User: The target is a DUF4265 domain-containing protein from Micromonospora, possibly just one domain of it. Where does my minibinder sit?

Target: MPNLPDGWVQVWFLMPPGSNATSLGMGAERVAPDRVRLPWAPWGAFDAAKHDVFRVERDGDGQWWVKEKIAASGYCAIRVWAPDDDHPEHFQDAVLADFARLNVSGVGMFGLVVLDVPPTADLPSVRRLLRDGEHAGRWTVDDLCITAAWLAAVP

Starting binder: MKITFKEASKIFKAILFGEPLPESDIKDAEIDDGSIIHLSPDQQMIIFKNPDKEDVIEFRLKK

Folding the sequences together gives this model.
């Protein structure tokens, strides 16, 4: 059982059919009896971003499940990873450094990075860097959660 | 037991992307950065835990 801060609860997301997992658990801040705010984007679930607020439901075993998004924060969640990397620790550090230059932070986990792209970011520049790396074969990009502003920001 | 960051990365990617998981002798593994991987005895749950404990991620596995 994870050791969560006071006022936090473990919540569960359904995983996409293509993963080896049925569900993903993470900590989130309780903001109402049936609502949580995400501290960061989930690693394997789509349509969820940093600071989004979701309704949660408790099942018969006392587990809290993420349901409808109540409020969108405006953040995008972009996953960046490389297949068959010999040095995944160096890869994730390099990605984090590259996007920090665009004032975009992220979280690295075992060689993958999820970028938390705020709505105030230079979205065309972020998209261009991601596209260029993908075209060069440096990484694969997954759009876990994107906004209308993201889609409108031509790279 | 101890595994490298690269070995842990392969396990994490296999969970996310549906690649074959290693046949498991990985019950409790410590990664060289201090992170921990725990596979439950019934092999239904795998937990990834950072050294600072704020970044705990759990997966319920298929099978």

Expert: The binder's first helix lies against target Trp43, Met109, Phe110 and Leu112, while its fourth strand pairs with the target strand running from Thr22 to Gly25. All structures and binding effects here are computed, so experiments might disagree. Each design makes substitutions in the parent, meaning the best binder so far.

User: Binder Phe5 rests on target Pro88, Glu89 and Phe110, Phe12 on target Trp43, Met109, Phe110 and Leu112, and Leu61 makes little contact. Should I expect F5T+F12Y+L61Q to boost binding?

Expert: No, expect a decline. Thr5 keeps only a hydrogen bond to target Glu89, and Tyr12 loses target Met109. Reduced nonpolar packing is a plausible cause, though no single substitution can be blamed.

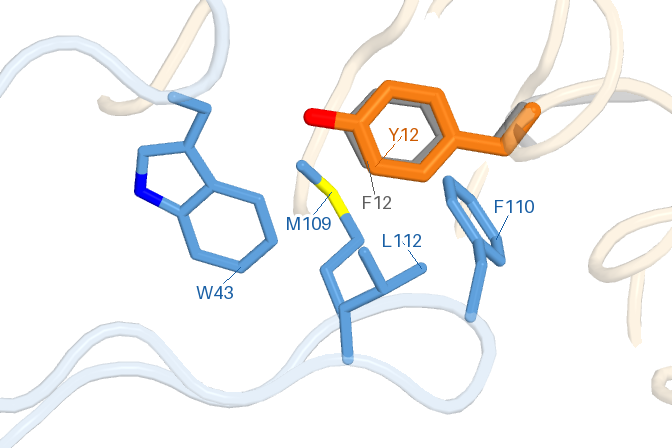
F12Y, with the old side chain gray, the new one orange, and target Trp43, Met109, Phe110 and Leu112 blue. Throughout, dashed lines are the polar contacts of just the one model drawn; the text counts only contacts that most of the models share.

User: Binder Lys62 hydrogen-bonds to the target backbone at Pro17, Ser19 and Asn20. After K62H, how well does this binder bind?

Expert: Probably about as well as before. Histidine gives up the bond to target Pro17 but adds packing against target Thr22, perhaps an even trade.

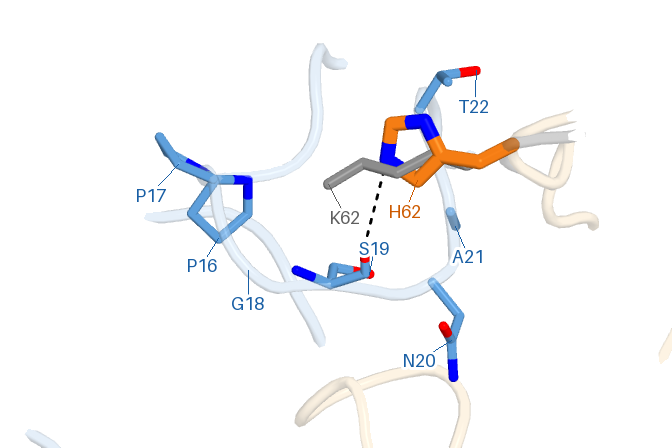
K62H beside target Pro16 through Thr22.

User: Binder Leu16 only grazes target Met15, Trp43, Gly44 and Leu112. Would ordering L16Y give me a better binder?

Expert: No, a worse one is predicted. Tyrosine contacts all four and bonds to the target Trp43 backbone, but binder Phe17 loses target Arg79 and Leu112. Filling this space may disturb neighboring packing.

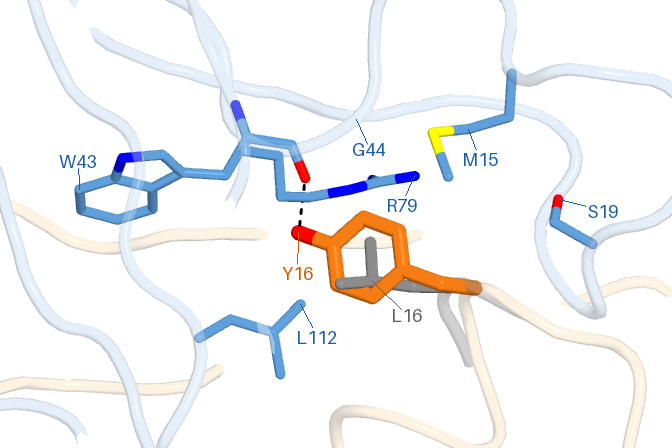
L16Y among target Met15, Trp43, Gly44, Arg79 and Leu112.

User: Binder Glu58 hydrogen-bonds to target Gln10, leans on Trp12 and pairs with the Gly25 backbone. Should I expect E58I to boost binding?

Expert: No, expect no change. Isoleucine exchanges the target Gln10 bond for contact with target Pro2 and retains the rest, suggesting that bond is replaceable.

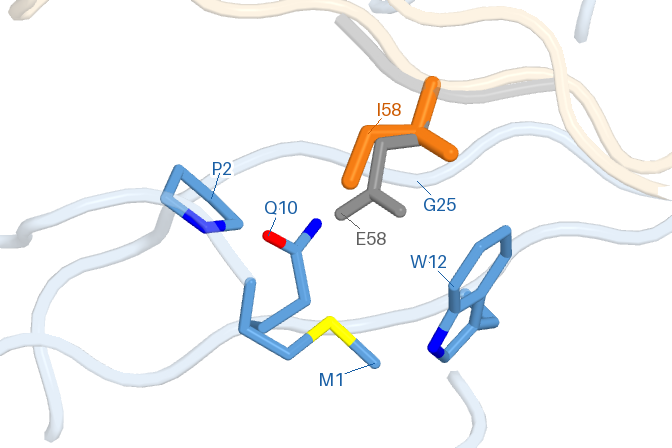
E58I with target Pro2, Gln10, Trp12 and Gly25.

User: Binder Ala8 touches target Phe110, Lys13 meets target Ala82 and Leu112, and Ala14's backbone bonds to target Asn20. After A8Q+K13R+A14Q, how well does it bind?

Expert: Probably less well. Gln8 and Arg13 preserve the old contacts, while Gln14 loses the bond to target Asn20. The added bulk may keep the helix from seating closely.

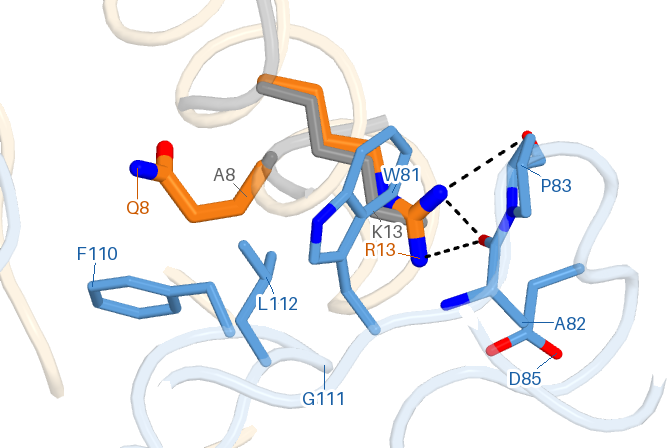
K13R and A8Q near target Ala82, Phe110 and Leu112.

User: Would G18S+S35T+R60F give me a better binder than I have now?

Expert: Binder Gly18 shares a backbone hydrogen bond with the target's own Gly18, and Ser35 touches target Phe110. Binder Arg60 lies on target Trp12, bonds to Gln63 and pairs with Thr22 and Ser23. The prediction is a far worse binder. Phe60 still reaches target Trp12 but loses the hydrogen bonds, Ser18 loses its backbone bond, and Thr35 keeps its contact. Disrupted strand and loop pairing could explain the drop.

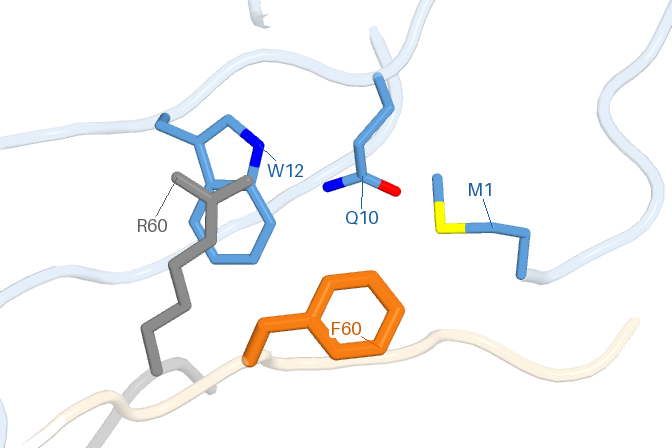
R60F, with the old binder laid onto the new pose, near target Met1, Gln10 and Trp12.

User: Binder Phe59 nestles against target Met15, Ala21 and Leu24. Should I expect F59D to boost binding?

Expert: No, expect a decline. Aspartate finds no lasting contact, and binder Glu58, Arg60 and Lys62 each lose a hydrogen bond. A short, charged side chain probably cannot replace a ring on this nonpolar patch.

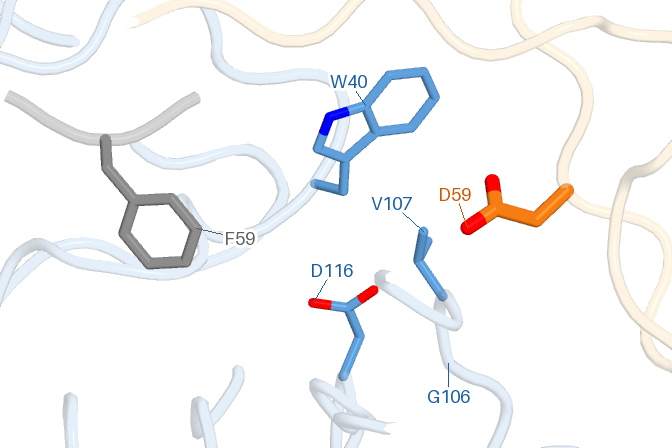
F59D, with the old binder laid onto the new pose, alongside target Trp40, Gly106, Val107 and Asp116.

User: Binder Met45 and Glu54 skim target Trp12 and Trp40 respectively, and Glu58 meets target Gln10, Trp12 and Gly25. How is binding after M45S+E54M+E58Q?

Expert: Probably about the same. Ser45 and Met54 make little or no contact, and Gln58 retains all three partners. Position 58 apparently does not need a negative charge.

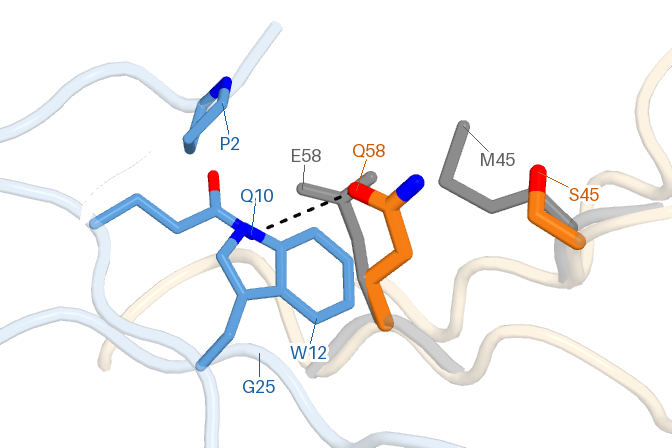
E58Q and M45S with target Pro2, Gln10, Trp12 and Gly25.

User: Binder Asn50 sits in a loop without a consistent target partner. Would ordering N50Q give me a better binder?

Expert: Yes, a better one is predicted. Gln50 reaches target Met109, and binder Asp55 gains a hydrogen bond to the target Gly27 backbone. One extra methylene seems to bring the loop within reach while keeping the amide chemistry. This design becomes the parent.

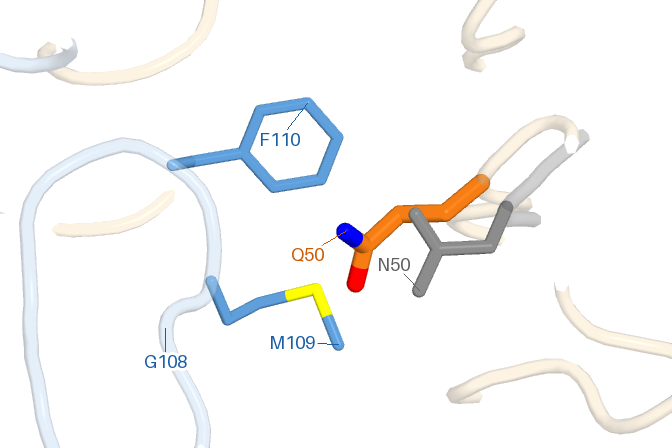
N50Q beside target Gly108, Met109 and Phe110.

User: Binder Lys10, on the first helix, has no regular contact with the target. After K10E, how well does it bind?

Expert: Probably as well as before. Glutamate finds no partner either, which may be why reversing the charge matters so little.

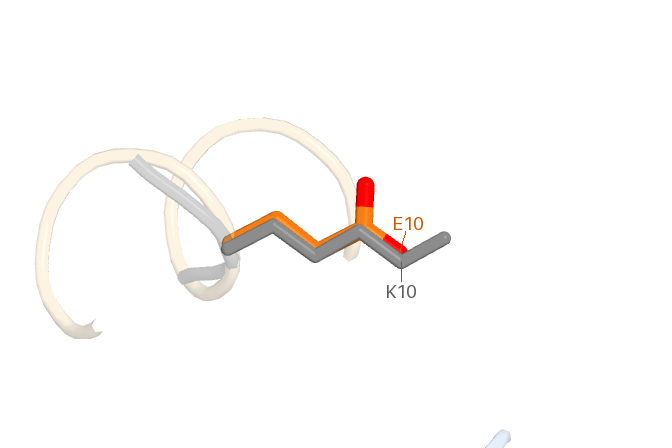
K10E, with no target residue close enough to draw.

User: Binder Gly18 bonds to target Gly18, Asp55 meets target Leu4 and Gly27, and Leu61 brushes target Asn20. Should I expect G18A+D55E+L61A to boost binding?

Expert: No, expect a decline. Ala18 now touches target Ser19, and Glu55 moves to target Trp40 and Val107. Both lose their hydrogen bonds, as does binder Ile15 with target Asn20, and the new packing may not compensate.

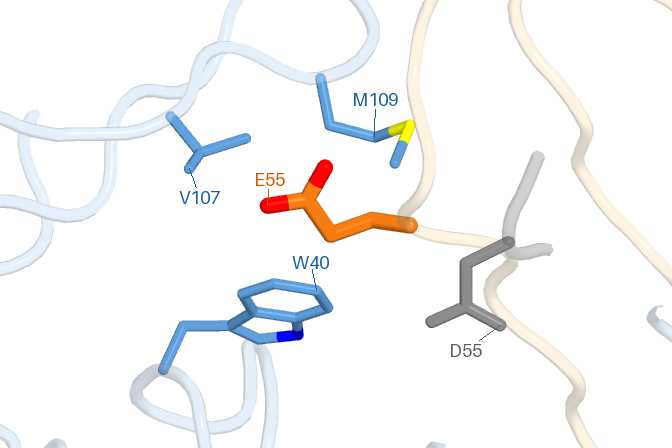
D55E, with the old binder laid onto the new pose, near target Trp40, Val107 and Met109.

User: Binder Phe12 and Ile57 both press on target Trp43 and Met109, and Gly18 has its backbone bond. How well does F12L+G18S+I57L bind?

Expert: Probably less well than the parent. Leu12 loses target Trp43, although Ser18 bonds to target Gly18 and Ser19, and Leu57 adds target Leu24. The missing ring may matter, but its effect is not isolated.

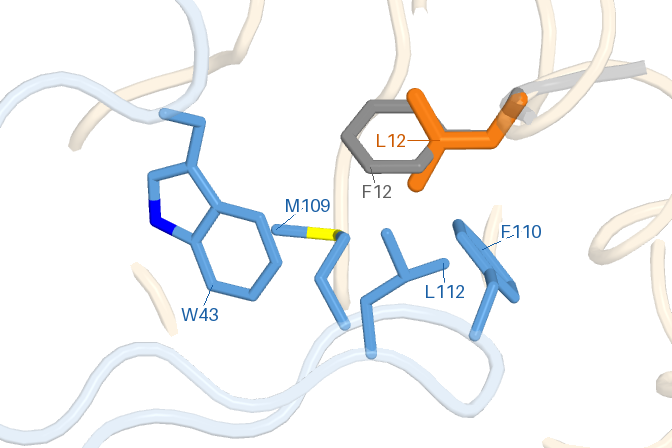
F12L among target Trp43, Met109, Phe110 and Leu112.

User: Binder Glu54 hardly reaches target Asn3 and Pro5. Would ordering E54D give me a better binder?

Expert: No, probably an equivalent one. The shorter acid makes no persistent contact, and there seems to be little to lose.

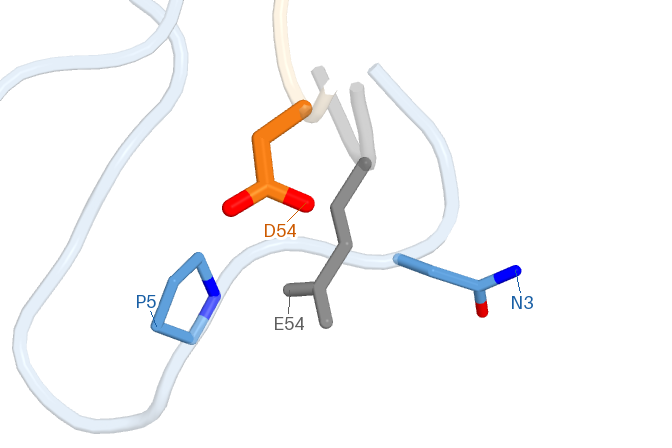
E54D near target Asn3 and Pro5.

User: Binder Lys6 forms a salt bridge with target Asp86, Phe17 covers target Arg79, Trp81 and Leu112, and Gly18 bonds to target Gly18. Should I expect K6R+F17H+G18L to boost binding?

Expert: No, expect no change. Arg6 keeps the bridge, His17 turns to target Gly18 and Ser19, and Leu18 takes over target Arg79 and Trp81. This exchange of roles may cushion the loss of two hydrogen bonds to target Asn20.

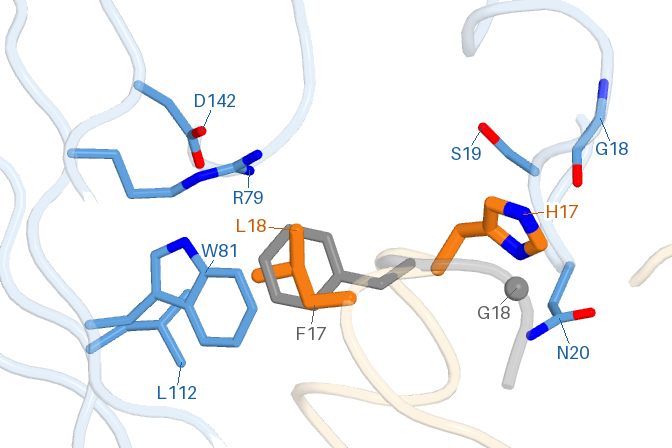
F17H and G18L with target Gly18, Ser19, Arg79 and Trp81.

User: Binder Ser9 and Gly18 bond to the target backbone at Phe110 and Gly18, and Arg60 engages target Trp12, Thr22, Ser23 and Gln63. After S9I+G18W+R60Y, how well does it bind?

Expert: Probably far less well. Ile9 has no hydroxyl to bond with, and Tyr60 retains strand pairing but loses target Gln63. Trp18 lies against the target loop without the original backbone bond. Extra bulk seems a poor replacement for these polar links.

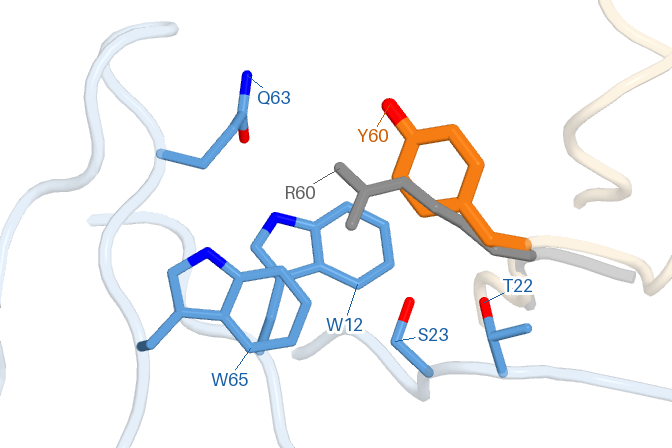
R60Y with target Trp12, Thr22, Ser23, Gln63 and Trp65.

User: Binder Ile15 shares a backbone bond with target Asn20, Glu54 skims target Asn3 and Pro5, and Ile57 contacts target Trp43 and Met109. Would I15V+E54I+I57V give me a better binder?

Expert: Yes, a better one is predicted. Val15 keeps its bond, Ile54 settles on target Pro5 and Trp8, and Val57 sits against target Leu24 and Trp43. Binder Gln50 also shifts from target Met109 to Trp43. The new nonpolar contact at 54 is a plausible contributor, but the credit cannot be divided. All three join N50Q in the parent.

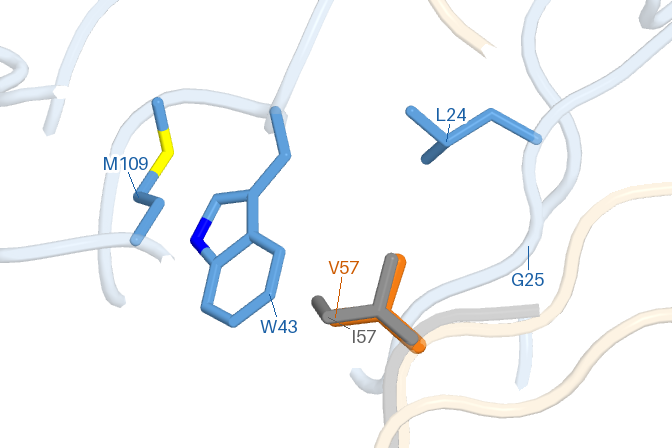
I57V among target Leu24, Gly25, Trp43 and Met109.

User: Binder Lys53 lies against target Trp40. After K53L, how well does it bind?

Expert: Probably about as well as before. Leucine keeps target Trp40 and adds Trp43, and the contacts do not explain why that brings no gain.

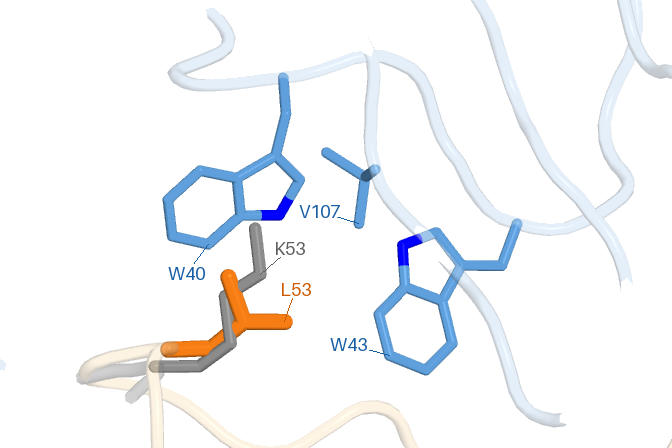
K53L near target Trp40, Trp43 and Val107.

User: Binder Phe5 contacts target Pro88, Glu89, Phe110 and Gly111, Leu16 sits loosely by target Trp43, and Leu21 touches target Asn20. Should I expect F5W+L16M+L21V to boost binding?

Expert: No, expect a steep decline. Trp5 trades target Gly111 for Gln92, Met16 presses on target Trp43, Gly44, Arg79 and Leu112, and Val21 mostly leaves target Asn20. Binder Gln50 and Val57 lose target Trp43 and Leu24 respectively, so the new side chains may shift the wider fit.

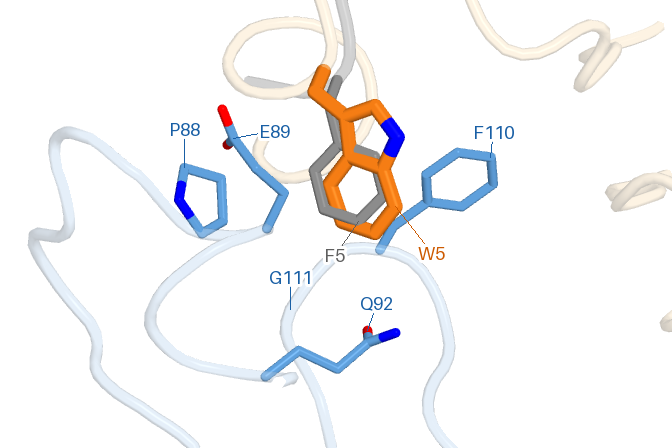
F5W with target Pro88, Glu89, Gln92, Phe110 and Gly111.

User: Binder Lys2 has no lasting target contact. Would ordering K2I give me a better binder?

Expert: No, probably a worse one. Ile2 makes no contact either. Packing shifts elsewhere, including binder Val57 leaving target Leu24, but the contacts offer no direct explanation.

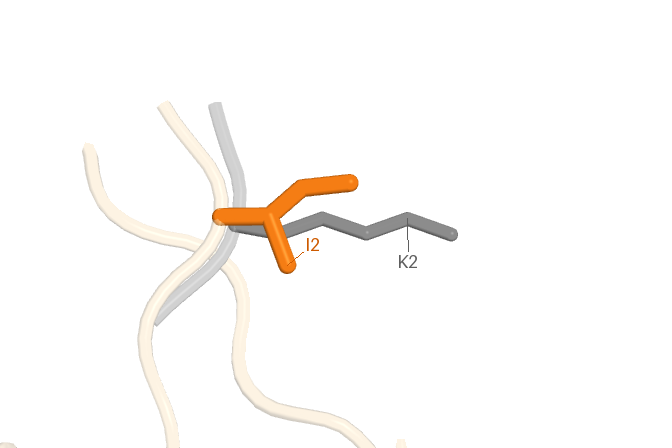
K2I, with no target residue near enough to show.

User: Which design is best overall?

Expert: The one carrying I15V+N50Q+E54I+I57V. It is predicted to be far better than the starting binder, and its interface is modelled with confidence.

Final binder: MKITFKEASKIFKAVLFGEPLPESDIKDAEIDDGSIIHLSPDQQMIIFKQPDKIDVVEFRLKK

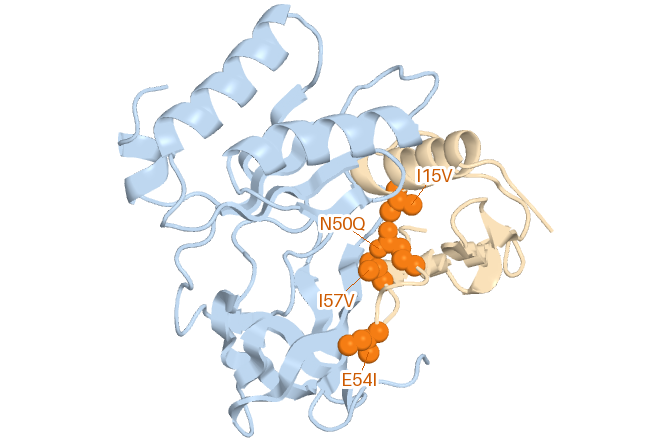
The final complex, with the target pale blue, the binder pale orange and the substituted side chains as orange spheres.

User: What does this target want from a binder?

Expert: The predictions favor a nonpolar center framed by hydrogen bonds. On the binder's helix, that means phenylalanines at 5 and 12 around target Phe110, a small hydroxyl at 9, and backbone bonds from 14 and 15 to target Asn20. On the binder's strand, they favor Phe59 against target Met15, Ala21 and Leu24, and Arg60 reaching target Gln63. Of these, only position 59 is tested alone.

The predicted gains center on the binder loop leading into that strand: glutamine at 50, and isoleucine at 54 together with valines at 15 and 57. Binder positions 10, 53, 58 and 62 tolerate the substitutions tried.

The predictions argue against aspartate at 59, tyrosine at 16 and isoleucine at 2. With less certainty, since the substitutions come in groups, they also disfavor aromatics at 60 and most replacements of binder Gly18. New contacts look most useful when the existing hydrogen bonds stay in place.